# A helical minibinder against a Mitsuokella multacida cation transporter

The starting design is an 86-residue minibinder that lays three helices against a cation transporter from Mitsuokella multacida, or possibly one domain of that protein.

Target sequence: MRALFASGKVPELPAAAGAREEVLPSGAEVETIPVPEPHAERKPAPAAETLPQRSYRIEVDCANCANLMEQAANKVDGVKHAAINFMMQEMKVEFERDADQQSVMERVREACKKIEDDCEIYI

Starting design: SRRERIRRRLARMMRRHMGFDETYEEEHLTEEALRRQERIIFQRMMMFLRLYLRARREGDEENTRMYREAYLTHRLMLMFVRELLQ

Structure prediction before any mutation:
Amino acid sequence: MRALFASGKVPELPAAAGAREEVLPSGAEVETIPVPEPHAERKPAPAAETLPQRSYRIEVDCANCANLMEQAANKVDGVKHAAINFMMQEMKVEFERDADQQSVMERVREACKKIEDDCEIYI
Amino acid sequence: SRRERIRRRLARMMRRHMGFDETYEEEHLTEEALRRQERIIFQRMMMFLRLYLRARREGDEENTRMYREAYLTHRLMLMFVRELLQ
């Protein structure tokens, strides 16, 4: 972490010293800058039919961890498709037809806990 | 409560991402500490955004992904700090 800033420009010459790396939006405008969605590689045909789906509030402290959790959730039997929106702290799960949603989500939570034990999924 | 949960999560994120050790806890998130961290987190978020945009422009896929993830994580921390300061 600190090694990222070991170049010797660390506190003396940051953007606050007027040495701007390049012209970028101000801090207040940064939150409106379009950054690609974390799950832009979603499957191409999501809503062909009326498969049951639900949204779950989650807690995940790291965007990389969220990507790994999403991948793990997609491998759980009974999950047709799962997607995590990191900024909304939300997981959307599309279930296979006739899946026991409670049992499936308990297994999803367990799989995610193996990746990040501090995470939570509120079932 | 929601604010207590956010405070606990933010302390954990500070230890994980901002270089604080295991003794840093939610009680260290005083109003003054939060205002200080707001500025630091914002500056780091902006740095990762600039690095992301540069890596994307240069076609550096590995760094593009890494910097995007860092930016999003810092953006979440900033949201928590700002919510706690309201």

Helix 1 presents arginines to an acidic patch formed by target Glu59, Asp61, Glu116 and Asp118. Helix 2 lies along the target between Leu24 and Pro36, mostly through nonpolar side chains. Helix 3 covers target Phe86 and Met87 and meets the helix carrying Ala63, Asn64 and Asn67.

All structures and mutation effects here are inferred from computation, not measured. Each mutant is made from, and compared with, the best design so far, called the incumbent. Mutations are always in the binder.

## 1. R16S

Binder Arg16, on helix 1, forms a salt bridge with target Glu116. R16S is expected to weaken binding, so the starting design remains the incumbent. The binder adopts a different pose, in which Ser16 only grazes target Met88. Serine is short and neutral, and losing the charge pair probably removes an anchor.

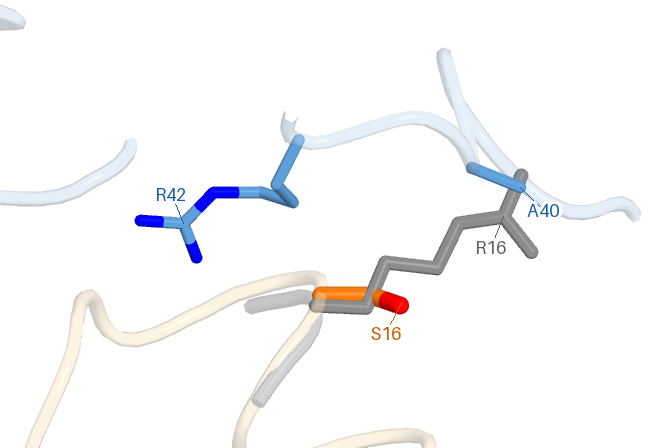
R16S near target Ala40 and Arg42 (blue), with the old binder laid onto the new pose, the old side chain gray and the new one orange. Throughout, dashed lines are the polar contacts of just the one model drawn; the discussion ignores those that don't recur across predictions.

## 2. R16L

The same arginine, partner of target Glu116, now becomes leucine. Basically, R16L pushes predicted binding downward, and the incumbent stays. Leu16 merely brushes target Phe5 and Lys9. Binder Arg12 picks up Glu116, apparently without making up the loss. Since a small polar residue and a larger nonpolar one both fall short, the positive charge probably matters.

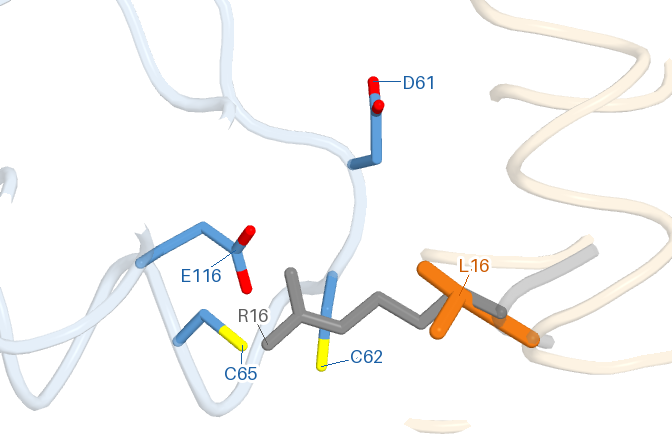
R16L with target Asp61, Cys62, Cys65 and Glu116.

## 3. T73D

Binder Thr73, on helix 3, hydrogen-bonds to the backbone of target Ala63. The prediction is that T73D strengthens binding, and this mutant becomes the incumbent.

Asp73 keeps the backbone bond, and a carboxylate may be a better partner for an amide near the start of a helix. The pose also shifts, bringing binder Arg16 and His17 against target Cys62, while helix 2 gives up contacts with target Val30 and Pro36. Some of the gain may therefore come from reseating helix 1.

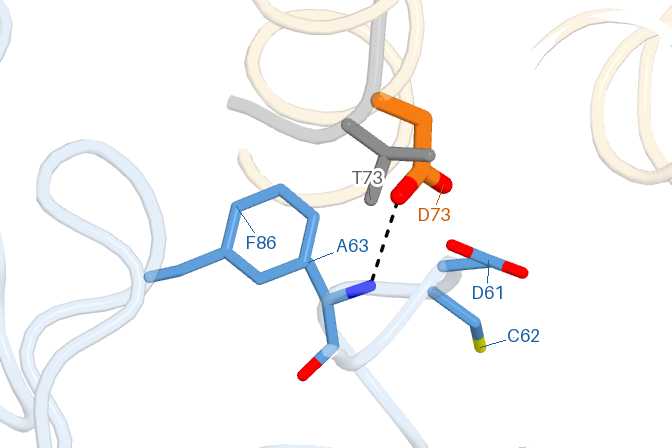
T73D with target Asp61, Cys62, Ala63 and Phe86.

## 4. R9K/L51V

Binder Arg9 lies against target Glu59, pairs with Asp61, and hydrogen-bonds to Gln89 and the Val60 backbone. Binder Leu51 touches target Phe5. For R9K/L51V, the computed binding verdict is unfavorable, and neither mutation is kept.

Lys9 retains target Glu59 and Gln89 but loses Asp61 and Val60, while Val51 meets target Pro14 and Ala17. Binder Arg5 loses its salt bridge and ends up near the like-charged target Arg57. Lysine probably cannot reproduce the branched hydrogen bonding of arginine, although L51V may share the blame.

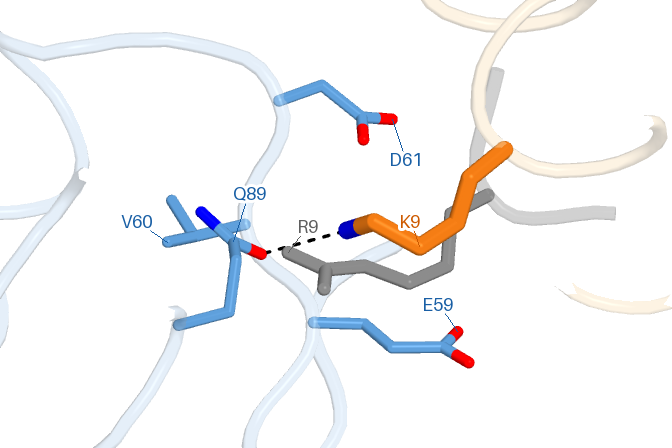
R9K with target Glu59, Val60, Asp61 and Gln89.

## 5. E25T/F42L

In the incumbent, neither Glu25, in a loop, nor Phe42, on helix 2, holds a lasting contact with the target. The modelled verdict on E25T/F42L is that it stabilizes binding, and both mutations are carried forward with T73D.

Leu42 settles against target Gly27, binder Arg50 gains target Glu22 and Leu24, and binder Tyr52 returns to target Pro36. The smaller leucine may let helix 2 sit closer, but its effect cannot be separated from that of E25T.

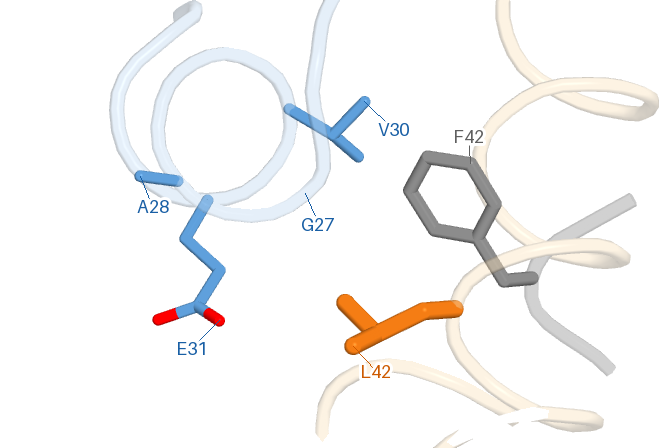
F42L with target Gly27, Ala28, Val30 and Glu31.

## 6. R16E/M47F

Binder Arg16 now touches target Cys62 as well as pairing with Glu116, whereas binder Met47 has no consistent partner. Predicted binding after R16E/M47F deteriorates sharply, and the incumbent stands.

The mutant cannot be placed reliably, so its contacts are unknown. Repulsion between Glu16 and target Glu116 would fit the charge preference suggested by serine and leucine, though M47F may also contribute.

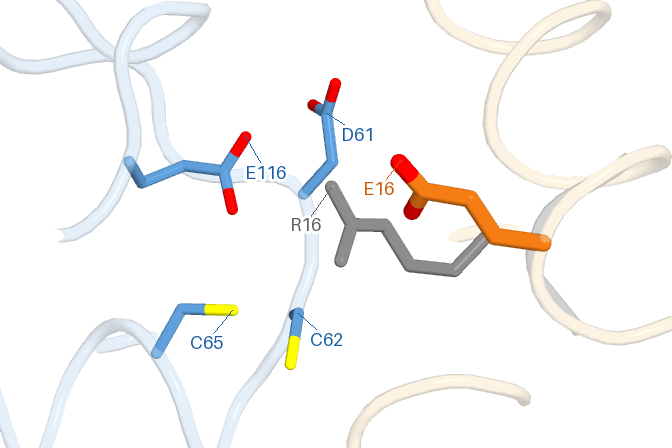
R16E laid onto the earlier design's pose, with target Asp61, Cys62, Cys65 and Glu116.

## 7. M79I

Binder Met79, on helix 3, makes only glancing contact with target Met87. M79I is expected to leave binding about as it is, and is not adopted. Ile79 touches the same residue just as lightly, which suggests a marginal position where either nonpolar shape will do.

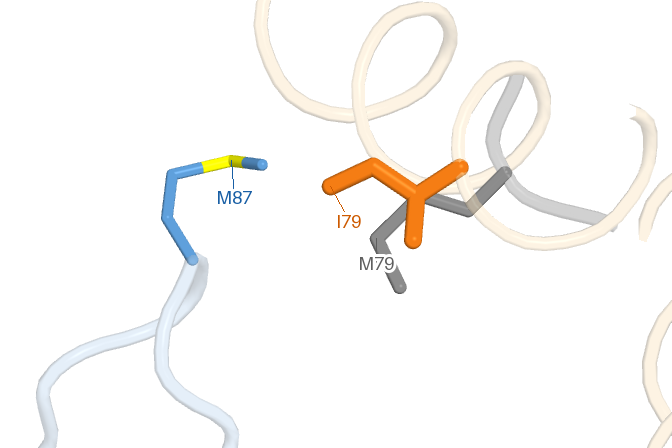
M79I beside target Met87.

## 8. M45K

In the current incumbent, Met45 on helix 2 rests against target Val30. Basically, M45K moves predicted binding neither up nor down, so methionine stays.

Lys45 finds no regular partner, and binder Arg50 and Arg68 lose some packing, while binder Leu72 gains target Ala63. Either these changes offset one another or the lost contacts contribute little.

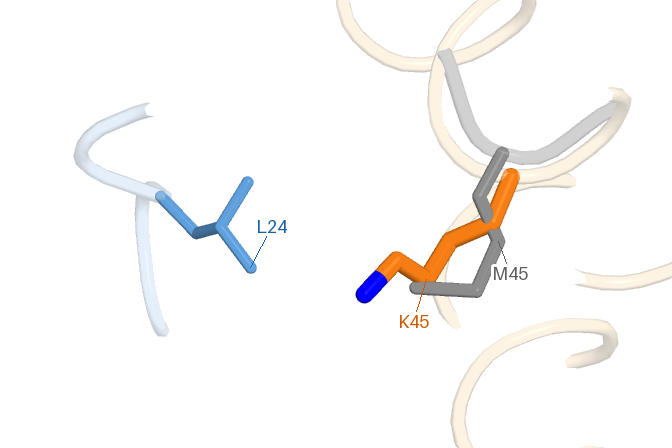
M45K near target Leu24, with the old binder laid onto the new pose.

## 9. R5N/R9K

Binder Arg5 lies against target Glu59, forms a salt bridge with it and hydrogen-bonds to Tyr122. Binder Arg9 ties together target Glu59, Val60, Asp61 and Gln89. The prediction is that R5N/R9K greatly weakens binding, and the pair is dropped.

No trustworthy pose emerges. Both mutants containing R9K fare worse, which is consistent with a need for arginine there, and removing the neighboring charge plausibly compounds the loss. Neither mutation is isolated, however.

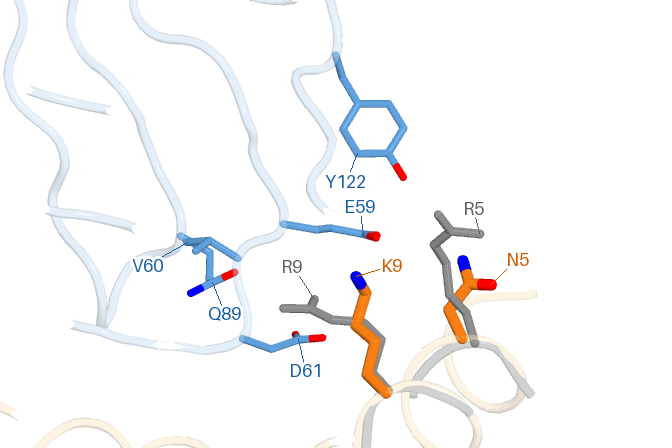
R5N/R9K laid onto the earlier design's pose, with target Glu59, Val60, Asp61, Gln89 and Tyr122.

## 10. E69N

Binder Glu69, on helix 3, sits against target Ala63 and Asn64 and hydrogen-bonds to Asn67. For E69N, the computed binding verdict is favorable, and the mutation joins the incumbent.

Asn69 has the same partners, and binder Arg5, Arg9 and Arg50 actually lose some interactions, so the contacts do not explain the gain. One possibility is that a neutral amide is easier to bury than a carboxylate, especially one turn from binder Asp73.

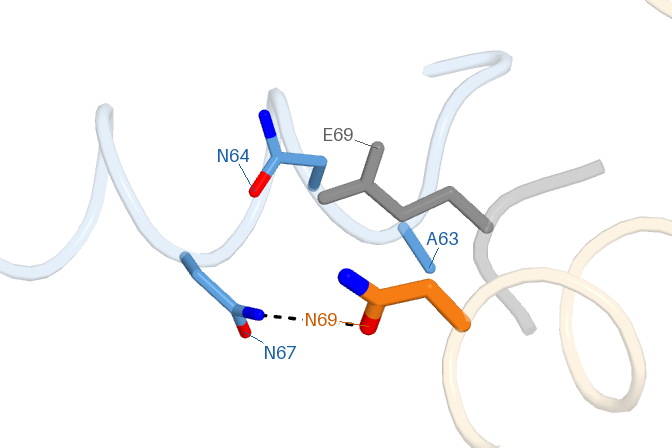
E69N with target Ala63, Asn64 and Asn67.

## 11. L49W/Y71V

Binder Leu49 contacts target Ile33. Binder Tyr71 leans on target Val35 and hydrogen-bonds to the Val30 backbone. The modelled verdict on L49W/Y71V is roughly neutral for binding, and the incumbent is retained.

Trp49 lies against target Pro34 and Pro36, binder Arg68 also reaches that Pro36, and Val71 loses its hold on the target. Aromatic rings pair well with proline, so a gain at one site may balance a loss at the other, or both sites may simply be tolerant.

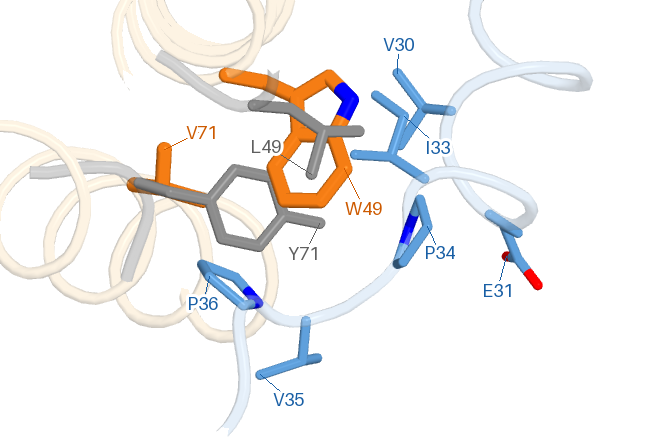
L49W/Y71V with target Val30, Ile33, Pro34, Val35 and Pro36.

## 12. R39I/L76Q

Binder Arg39 makes no sustained contact with the target, while Leu76, on helix 3, nestles against target Phe86 and Gln89. Predicted binding after R39I/L76Q deteriorates greatly, and both mutations are discarded.

Ile39 is likewise unengaged. Gln76 still meets target Phe86 but no longer Gln89. A polar amide in a place suited to leucine is the likelier cause, although this pair cannot establish that.

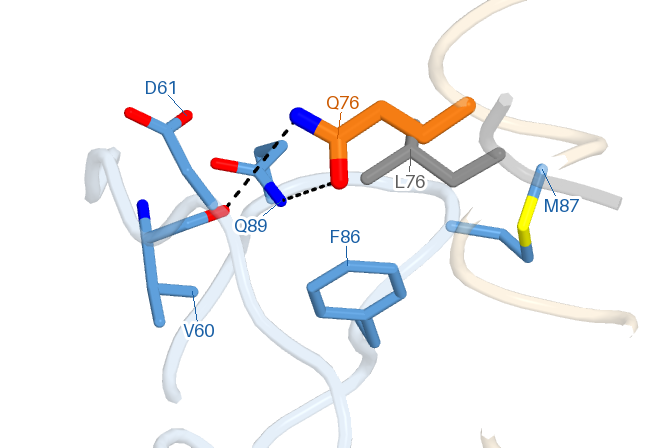
L76Q with target Val60, Asp61, Phe86, Met87 and Gln89.

## 13. M14L/L42Y

Binder Met14 has no regular target partner, and binder Leu42 by now rests on target Glu31. M14L/L42Y is expected to leave binding much as it is, so the incumbent continues. Leu14 stays unengaged, and Tyr42 only skims target Ala28. Close packing at position 42 seems dispensable, another reason for caution in crediting F42L with the earlier gain.

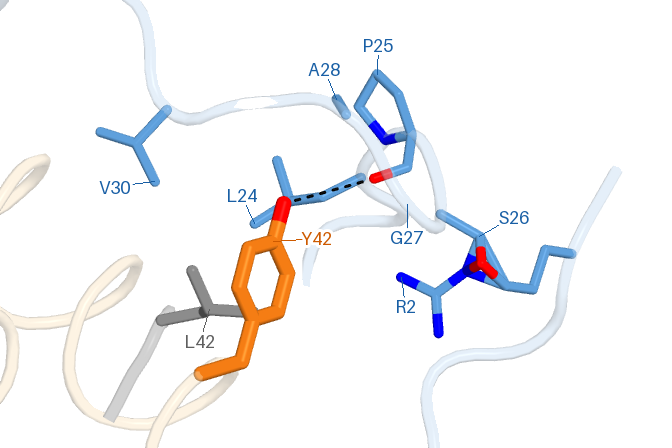
L42Y with target Leu24, Pro25, Gly27, Ala28 and Val30.

## 14. L76S

Binder Leu76, the neighbor of target Phe86 and Gln89, is now mutated alone. Basically, L76S pushes predicted binding steeply downward, and leucine stays.

Ser76 keeps target Phe86 but loses Gln89. The shifted pose adds contacts elsewhere but also brings binder Arg5 close to target Arg57. This mutant isolates position 76, and together with the glutamine result it suggests that the site needs nonpolar bulk.

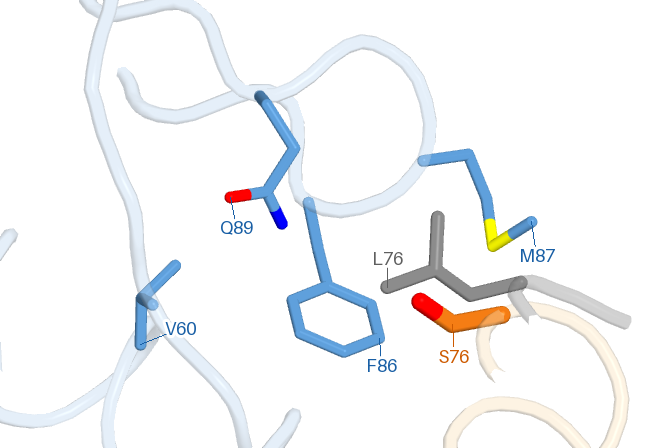
L76S with target Val60, Phe86, Met87 and Gln89.

## 15. Y71R

Binder Tyr71 bonds to the backbone of target Val30 and touches Val35. The prediction is that Y71R leaves binding essentially unchanged, and it is not carried forward. Arg71, like Val71 before it, forms no persistent contact. The tyrosine's interactions therefore probably add little, however convincing they look.

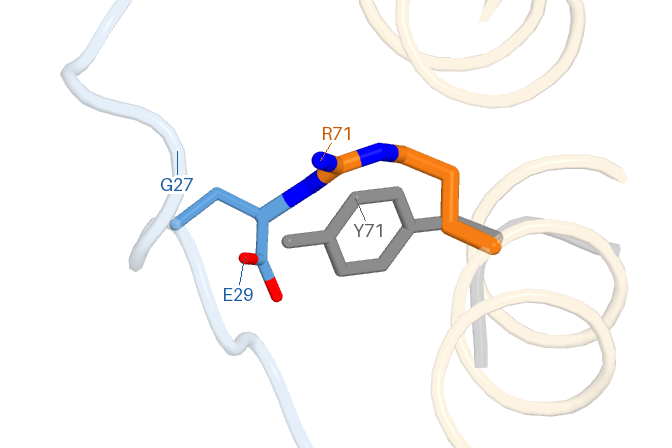
Y71R near target Gly27 and Glu29, with the old binder laid onto the new pose.

## 16. Q43E

Binder Gln43, on helix 2, does not engage the target consistently. For Q43E, the computed binding verdict is neutral, and the incumbent holds. Glu43 has no stable partner either, so the added charge presumably lies too far from the target to matter.

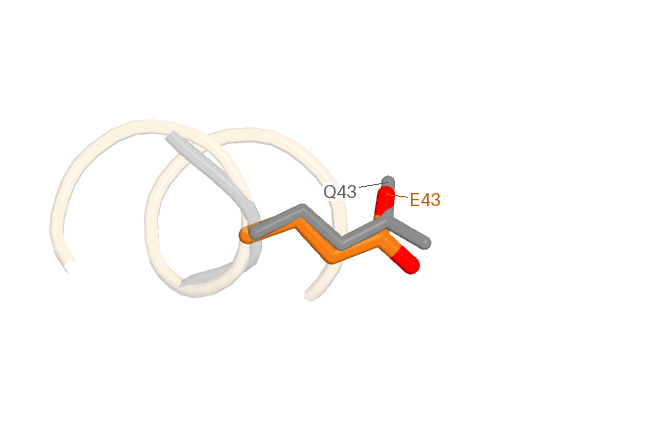
Q43E with the old binder laid onto the new pose and no target residue close enough to draw.

## 17. H17N/R75L

Binder His17 hydrogen-bonds to the backbone of target Asp61 and touches Cys62. Binder Arg75 lies along target Met87. The modelled verdict on H17N/R75L is about neutral for binding, and neither mutation is kept.

Asn17 disengages, while Leu75 contacts target Ile33 as well as Met87. Binder Arg9 gains a salt bridge to target Glu59, so gains may offset losses. Binder Leu76 also loses target Gln89, which suggests that this contact alone does not explain the large drops with serine and glutamine.

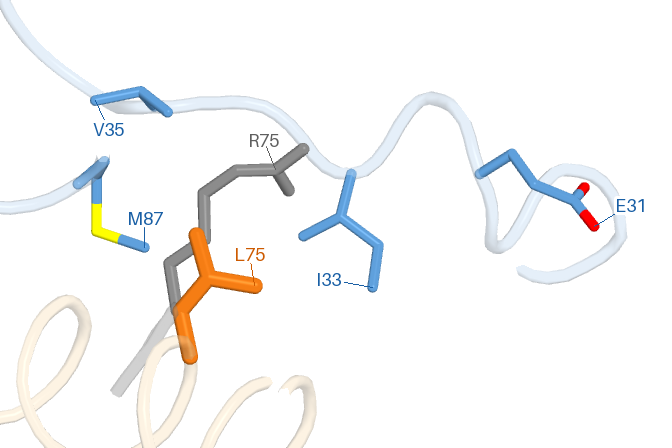
R75L with target Glu31, Ile33, Val35 and Met87.

## The best design and what the target wants

The best design overall is E25T/F42L/E69N/T73D. It is predicted to bind far better than the start, and its interface is modelled with confidence.

Final design: SRRERIRRRLARMMRRHMGFDETYTEEHLTEEALRRQERIILQRMMMFLRLYLRARREGDEENTRMYRNAYLDHRLMLMFVRELLQ

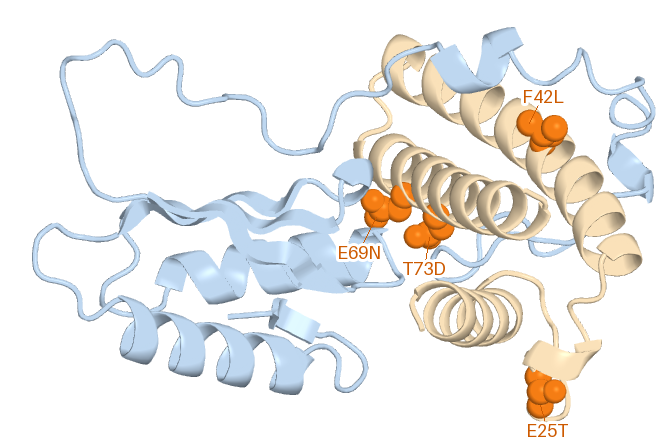
The whole final complex, with the target pale blue, the binder pale orange and the side chains that differ from the start as orange spheres.

The predictions favor a positively charged helix 1 facing the target's acidic patch. The evidence is clearest for binder Arg16 opposite target Glu116. Binder Arg5 and Arg9, opposite target Glu59 and Asp61, also appear worth keeping, though that rests on paired mutations.

On helix 3, they favor a bulky nonpolar residue, here Leu76, against target Phe86. They also favor Asp73 at the backbone of target Ala63, and the neutral Asn69 beside target Asn64 and Asn67. Binder Thr25 and Leu42 are supported only as a pair. Binder positions 43, 45, 71 and 79 tolerate the substitutions tried, as do 14, 17, 42, 49 and 75 within double mutants.

The changes to avoid, according to these predictions, are removing or reversing the charge at binder position 16, trading away the arginines at 5 and 9, and putting a small or polar side chain at 76.